The target was an ATP-cone domain-containing protein from Candidatus Woesebacteria.

Target sequence: MSGVLQIQKKDGSSQDYDRRKLLTSLIRAQATPEQAMRVATDIETWLVSQNIQVVKSDDIKARIMEDLNKINPDAAHAYEVYKKAVAEAQK

Starting nanobody, numbered sequentially along its chain: QVQLVESGGGLVQPGGSLRLSCVDSRSISSLVILNWYRQAPGKERELVAALDDEGITSYADSVKGRFTISRDNAKNTVYLQMRDLKPEDTAVYYCNLFDLDREEQSPWGQGTQVTVSS

Backbone model:
């Protein structure tokens, strides 16, 4: 159970889960720092509960959306739009 | 302890412009997200603009296209350029930084009042 949790993207590539990147992404979506820290902590708790070393990008994104929408629906929408724009730019 | 000082507010007519400044009394590290918030009377403080450690900016929908956040590292200063101001922009404006490593926000300053009225 050691090592850094991996996020597997649709194209087969992987990247490390990085709390700092998650916090930055949430604040870009206009979550407050307090909201961003809460979502990041909830996501990490959820990841531990899954007892996995690799999570699919769509699964973690869906859970981030779920948790953010409970506390800041506007930020959840902006987060979704931001993630779609990043995916399109990388094509 | 970080202390941020806001300035540049004032009374302006609708459609006018103001540039707010925020100066760090110590120094601004490179691993921070810089934010502008505003608080109108009787409302909660809301995030208006952010500039992250990679230089990416983001804005609340209510101000997109009208407000621009920027920084001048040589002057330890963060700016909020506000254009096409509307009465609903009336609020006390605060700058704040979020330290990504410590996961801490700076203390709130006194803010600077922006009043938009005809």
């Amino acid at each position: 159970m050691s090592g850094v949790l991996q996020i597997q993207k649709k194209d087969g590539s992987s990247q490390d889960y990085d709390r700092r990147k998650l916090l930055t992404s949430l604040i870009r979506a206009q979550a407050t720092p307090e909201q961003a820290m809460r979502v990041a902590t909830d996501i990490e708790t959820w990841l531990v509960s899954q007892n996995i070393q690799v999570v699919k990008s769509d699964d973690i994104k869906a859970r981030i959306m779920e948790d953010l929408n409970k506390i800041n629906p506007d930020a959840a929408h902006a987060y979704e739009v931001y993630k779609k724009a990043v995916a399109e730019a990388q094509k | 302890q970080v202390q941020l000082v806001e300035s540049g507010g004032g009374l302006v007519q609708p459609g006018g412009s103001l540039r707010l400044s925020c100066v760090d009394s110590r120094s601004i590290s490179s691993l921070v997200i810089l934010n502008w918030y505003r608080q109108a009377p009787g409302k909660e403080r809301e995030l208006v603009a952010a500039l992250d450690d990679e230089g990416i900016t983001s804005y609340a929908d209510s101000v997109k296209g009208r407000f621009t956040i920027s920084r001048d590292n040589a002057k330890n200063t963060v700016y909020l350029q506000m254009r096409d101001l509307k009465p609903e922009d009336t609020a006390v404006y605060y700058c704040n930084l979020f330290d990504l490593d410590r996961e801490e926000q700076s203390p709130w300053g006194q803010g600077t009042q922006v009043t938009v009225s005809s």

The structures and changes in binding described here were all predicted, not measured.

## Variant 1: position 54

Mutation of Glu54 to Leu, in the binder's CDR2, was expected to reduce affinity relative to the starting design, the first incumbent. The glutamate had formed a salt bridge with target Arg28, which leucine cannot do, and no reliable binding mode emerged.

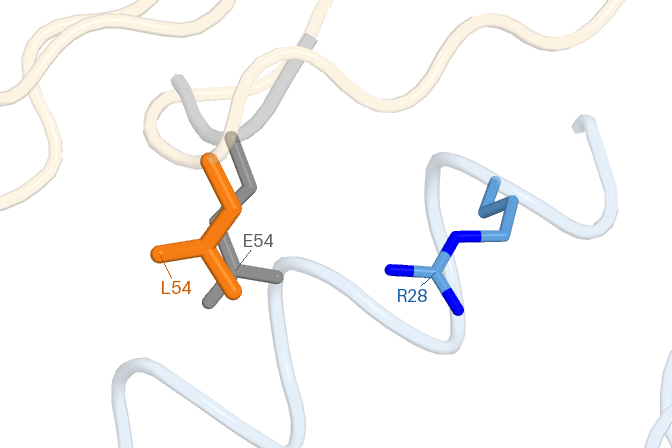
Glu54 to Leu beside target Arg28, with the old side chain gray, the new one orange and the target residue blue. The close-ups each come from a single predicted structure, whose polar contacts are dashed; some don't hold up in repeat predictions, and the text doesn't count them.

## Variant 2: position 56

Ile56 to Pro, also in CDR2, scored below the incumbent. Packing against target Arg28 gave way to a backbone hydrogen bond with it. Binder Glu54 lost its salt bridge, Asp52 its packing against target Thr24, and Ser58 its hydrogen bond to target Gln30, suggesting that proline had distorted the loop.

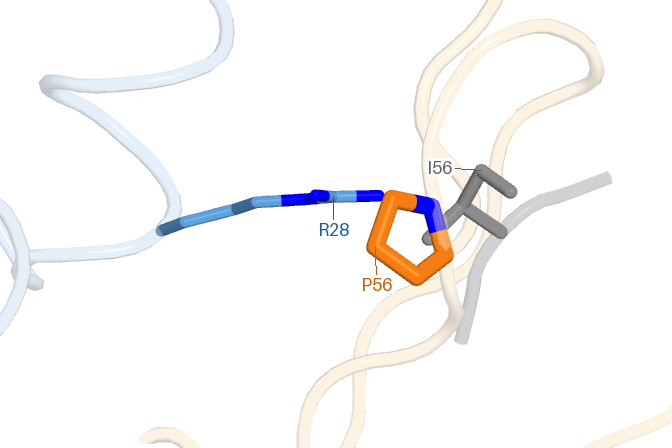
Ile56 to Pro beside target Arg28, with the old binder superposed on the new pose.

## Variant 3: position 56

With Ile56 to Lys, predicted binding was weaker. Isoleucine had rested against target Arg28, but lysine found no lasting partner, perhaps because like charges repel. Hydrogen bonds from binder Ser58 and Ala60 to target Gln30 also disappeared.

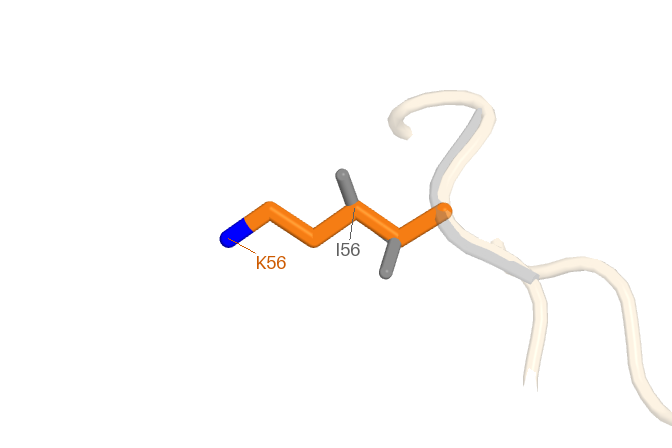
Ile56 to Lys, with no target residue near enough to draw.

## Variant 4: position 54

Glu54 to Tyr was predicted to be strongly deleterious. The complex became uncertain, and an aromatic ring was apparently no substitute for the charge pairing with target Arg28.

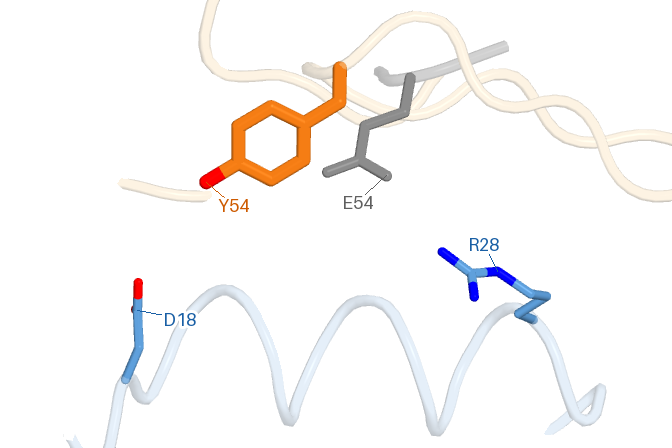
Glu54 to Tyr with target Asp18 and Arg28.

## Variant 5: positions 54, 100 and 103

Glu54 to Ala, combined with Leu100 to Phe and Glu103 to Leu in CDR3, scored far below the incumbent. The mutations removed acidic partners of target Arg28 and Arg19 and enlarged a residue lying against target Arg20. No dependable complex resulted, and their separate effects could not be resolved.

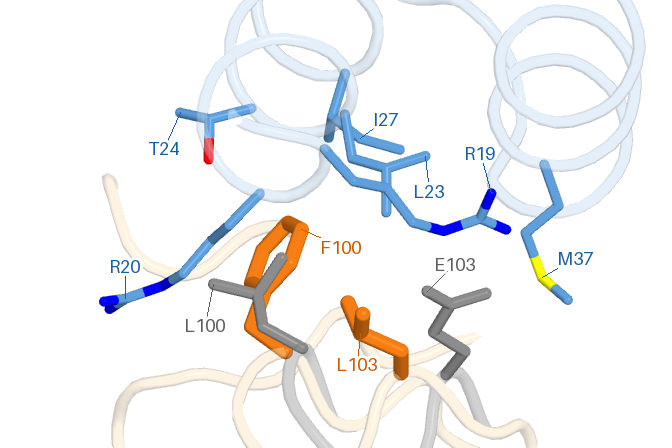
Leu100 to Phe and Glu103 to Leu with target Arg19, Arg20, Leu23, Thr24, Ile27 and Met37.

## Variant 6: position 103

Glu103 to Arg was expected to reduce affinity greatly. The glutamate had lain against target Arg19 and Leu23, forming a salt bridge with the former. Charge reversal probably turned attraction into repulsion, although the variant could not be placed reliably.

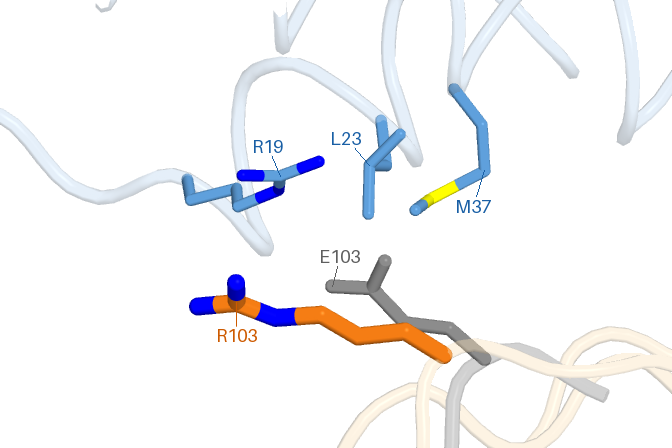
Glu103 to Arg with target Arg19, Leu23 and Met37.

## Variant 7: position 53

Asp53 to Tyr, in CDR2, was expected to enhance affinity, and this variant became the incumbent. Aspartate had only grazed target Thr24, whereas tyrosine packed against it. The larger side chain plausibly covered surface that the short carboxylate had left unused.

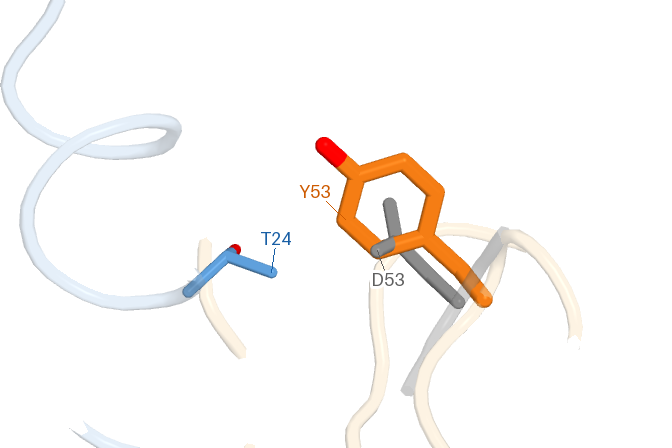
Asp53 to Tyr beside target Thr24.

## Variant 8: positions 52, 58 and 105

Asp52 to Asn and Ser58 to Gly in CDR2, with Gln105 to Lys in CDR3, made predicted binding much weaker. Asp52 had formed a salt bridge with target Arg28, Ser58 had hydrogen-bonded to that arginine's backbone and to target Gln30, and Gln105 had touched target Pro33. The new complex was poorly defined, and any of the mutations could have been responsible.

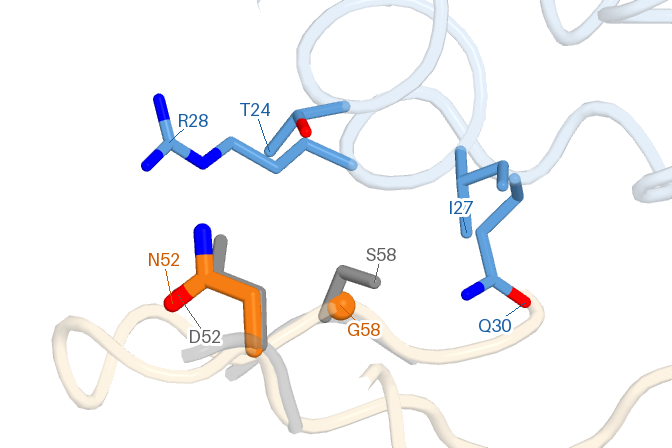
Ser58 to Gly and Asp52 to Asn with target Thr24, Ile27, Arg28 and Gln30, the variant superposed on the earlier pose.

## Variant 9: position 103

Glu103 to Tyr was inferior by the score. Tyrosine preserved the packing against target Arg19 and Leu23 and reached Met37 as well, but gave up the salt bridge to Arg19. Charge thus seemed to be worth more here than added nonpolar contact.

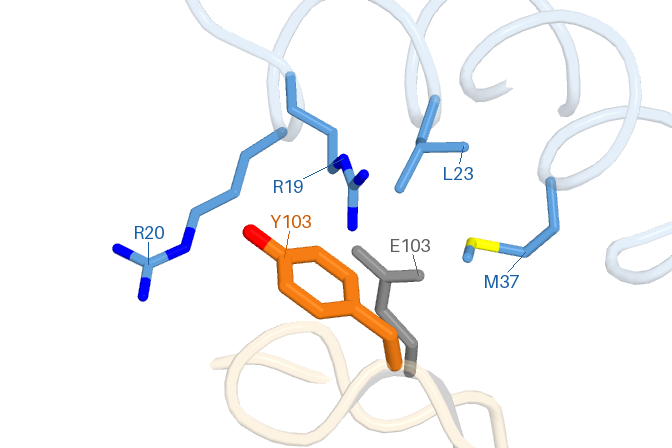
Glu103 to Tyr with target Arg19, Arg20, Leu23 and Met37.

## Variant 10: positions 35, 54 and 103

Asn35 to Glu in CDR1, Glu54 to Gln and Glu103 to Arg together scored far below the incumbent, with no trustworthy arrangement of the complex. Asn35 had merely brushed target Ile27. The likelier cause was removal of the salt bridges to target Arg28 and Arg19, since binder Arg103 alone had already been very costly.

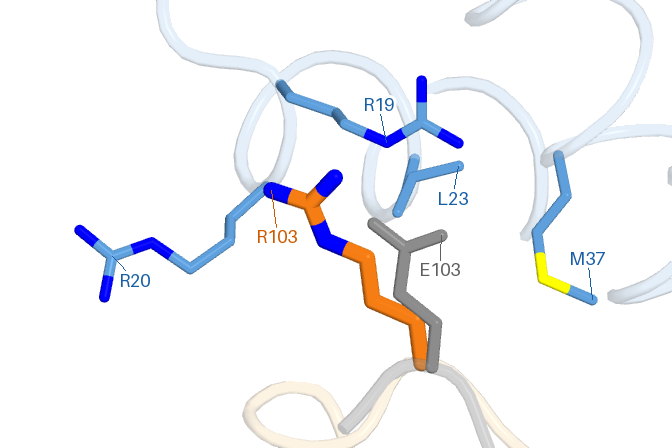
Glu103 to Arg with target Arg19, Arg20, Leu23 and Met37, the variant superposed on the earlier pose.

## Variant 11: positions 53, 58 and 103

The combination of Tyr53 to Phe, Ser58 to Ala and Glu103 to Phe was predicted to be highly deleterious. It stripped polar groups from the residues that had met target Thr24, Arg28, Gln30 and Arg19. The binding mode was left in doubt, and no mutation could be singled out.

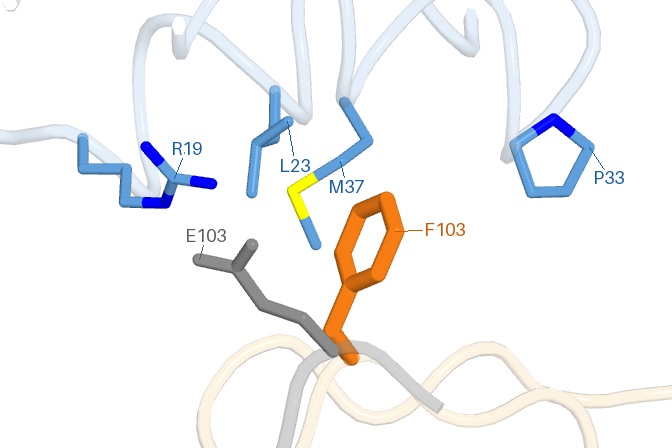
Glu103 to Phe with target Arg19, Leu23, Pro33 and Met37.

## Variant 12: position 56

Ile56 to Tyr scored above the incumbent and was carried forward with Tyr53. The ring kept the packing against target Arg28 and extended it to target Tyr82, probably because a broad aromatic face suits both neighbors. Binder Leu47, in the framework, gained contact with target Thr32, while binder Ile33 and Asp52 lost their packing against target Thr24.

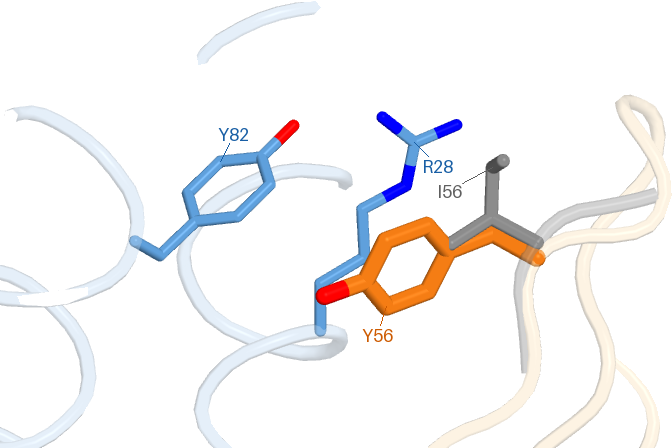
Ile56 to Tyr with target Arg28 and Tyr82.

## Variant 13: position 54

After Glu54 to Gln, predicted binding was far weaker. The salt bridge to target Arg28 was replaced by no persistent contact, and binder Leu47, Tyr56 and Ser58 lost packing against target Thr32, Tyr82 and Gln30, respectively. Because glutamine nearly matches glutamate in shape, the comparison pointed to charge as the essential property.

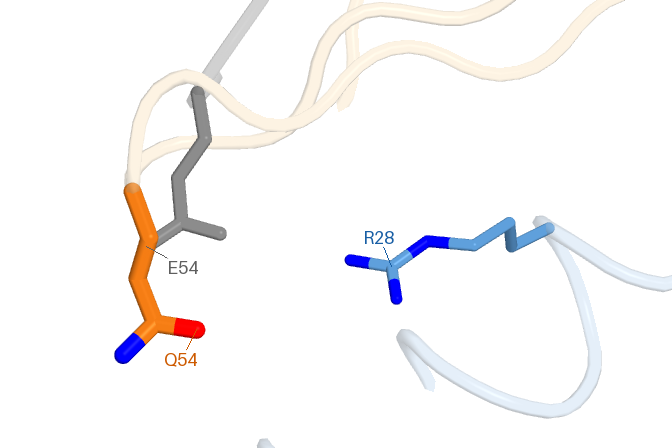
Glu54 to Gln beside target Arg28.

## Variant 14: positions 59, 98 and 101

A variant bearing Tyr59 to Leu in CDR2, with Phe98 to Asn and Asp101 to Met in CDR3, was far inferior by the score and had no well-defined placement. Tyr59 had scarcely reached target Gln30, but Phe98 had covered target Ile27, Pro33 and Met37, and Asp101 had paired with target Arg20. Loss of the hydrophobic ring was a plausible cause, though never tested alone.

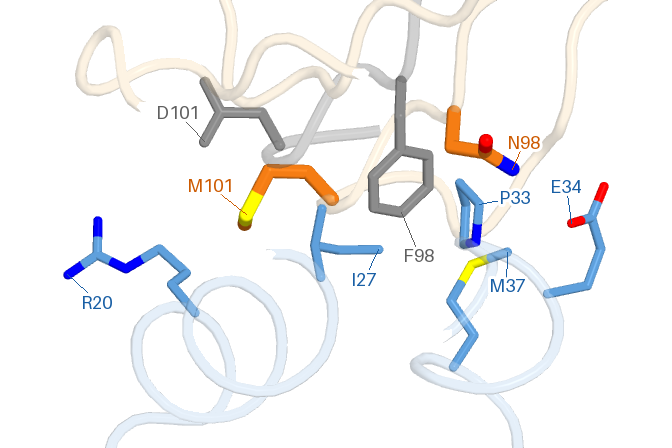
Phe98 to Asn and Asp101 to Met with target Arg20, Ile27, Pro33, Glu34 and Met37.

## Variant 15: position 56

Tyr56 to Gly was expected to reduce affinity. Glycine lost target Tyr82 and made only marginal contact with Arg28, and the salt bridge from binder Glu54 was among the other losses. New contacts, including a backbone hydrogen bond from binder Thr57 to target Arg28, apparently did not compensate.

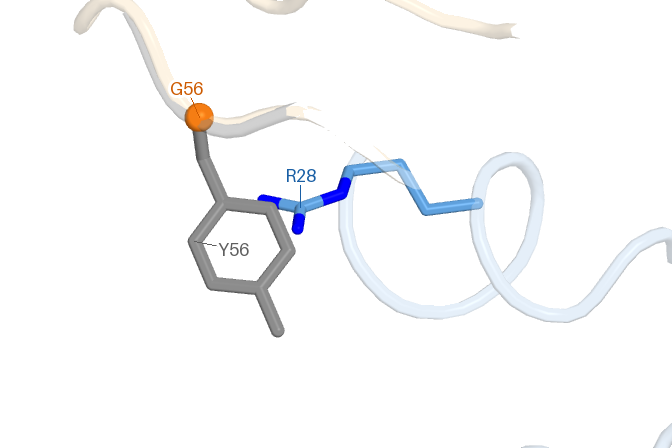
Tyr56 to Gly beside target Arg28, with the old binder superposed on the new pose.

## Variant 16: position 101

Asp101 to Arg was predicted to be roughly neutral and was not retained. A salt bridge with target Arg20 dwindled to a glancing contact. The contacts did not explain why this charge reversal was tolerated when the one at position 103 was not.

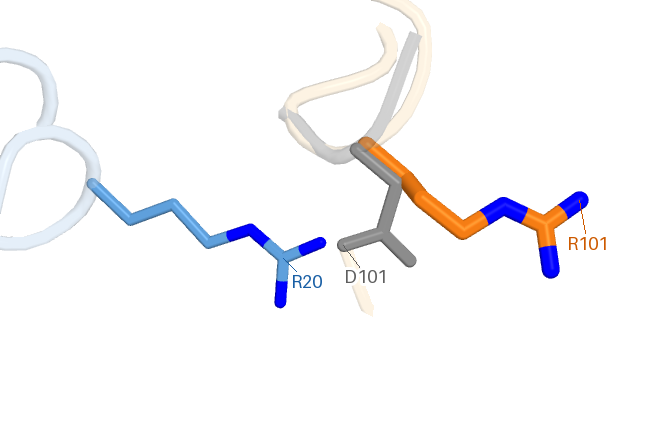
Asp101 to Arg beside target Arg20.

## Variant 17: position 52

Asp52 to Trp scored far below the incumbent. Tryptophan packed against target Ile27 and Arg28 at the expense of the salt bridge to Arg28. Binder Leu47 also parted from target Gln30 and Thr32, and binder Tyr56 from target Tyr82, suggesting that excess bulk compounded the loss of charge.

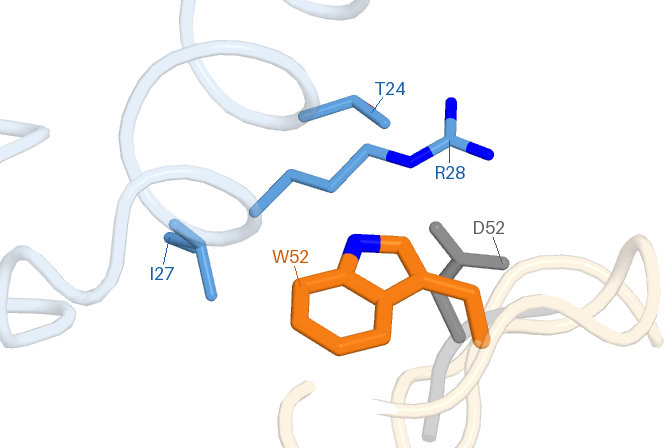
Asp52 to Trp with target Thr24, Ile27 and Arg28.

## Variant 18: positions 32, 59 and 100

With Val32 to Asp in CDR1, Tyr59 to Phe and Leu100 to Val, predicted binding was stronger, and all three entered the incumbent. Before and after, position 32 had no stable target contact and position 59 only skimmed target Gln30. Val100 lay against target Arg20 and Leu23, where the previous incumbent's leucine had met only Leu23, and binder Ile33 regained target Thr24. A closer fit may have helped, but no mutation could be credited individually.

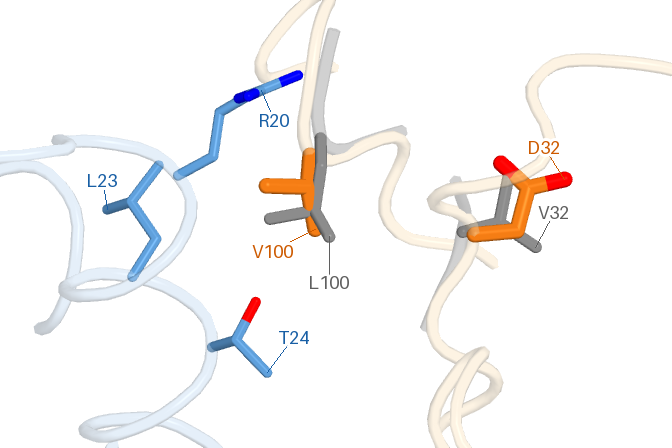
Leu100 to Val and Val32 to Asp with target Arg20, Leu23 and Thr24.

## Variant 19: position 104

Glu104 to Thr, in CDR3, left predicted binding essentially unchanged, and the incumbent stood. Neither side chain engaged the target consistently, which probably accounted for the indifference.

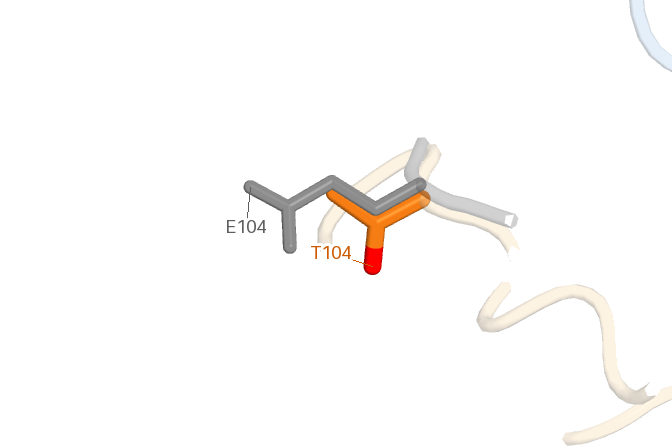
Glu104 to Thr, with no target residue near enough to draw.

## The resulting design

The best design was variant 18, which scored far above the start and had a confidently predicted interface. It carried Val32 to Asp, Asp53 to Tyr, Ile56 to Tyr, Tyr59 to Phe and Leu100 to Val.

Final sequence: QVQLVESGGGLVQPGGSLRLSCVDSRSISSLDILNWYRQAPGKERELVAALDYEGYTSFADSVKGRFTISRDNAKNTVYLQMRDLKPEDTAVYYCNLFDVDREEQSPWGQGTQVTVSS

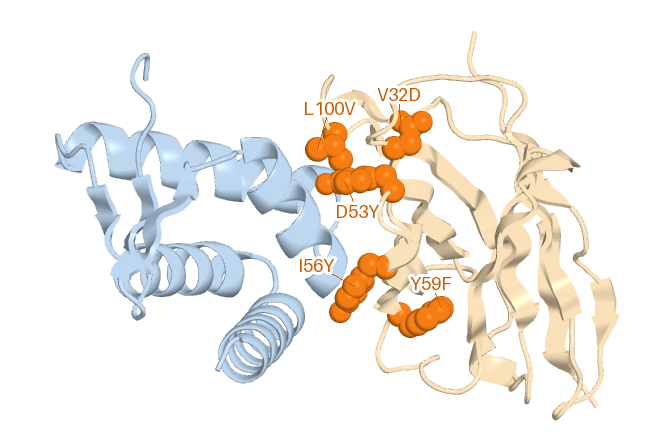
The final complex, with the target pale blue, the binder pale orange and side chains that differ from the start as orange spheres.

## What the target asked of a binder

The predictions favored acidic binder residues facing particular arginines: Asp52 and Glu54 at target Arg28, and Glu103 at target Arg19. The salt bridge from Asp101 to target Arg20, by contrast, appeared dispensable. Tyrosine was favored at binder position 53, against target Thr24, and at position 56, against target Arg28 and Tyr82.

The rest of the modelled interface was not probed by single mutations. Binder Ile33, Phe98 and Val100 supplied nonpolar side chains to the target surface around Leu23, Ile27, Pro33 and Met37, while binder Leu47, the small polar Ser58 and the Ala60 backbone held target Gln30.

The predictions disfavored proline, lysine or glycine at binder position 56 and, above all, removal of the negative charge at 52, 54 or 103, even when a larger side chain offered extra packing in exchange.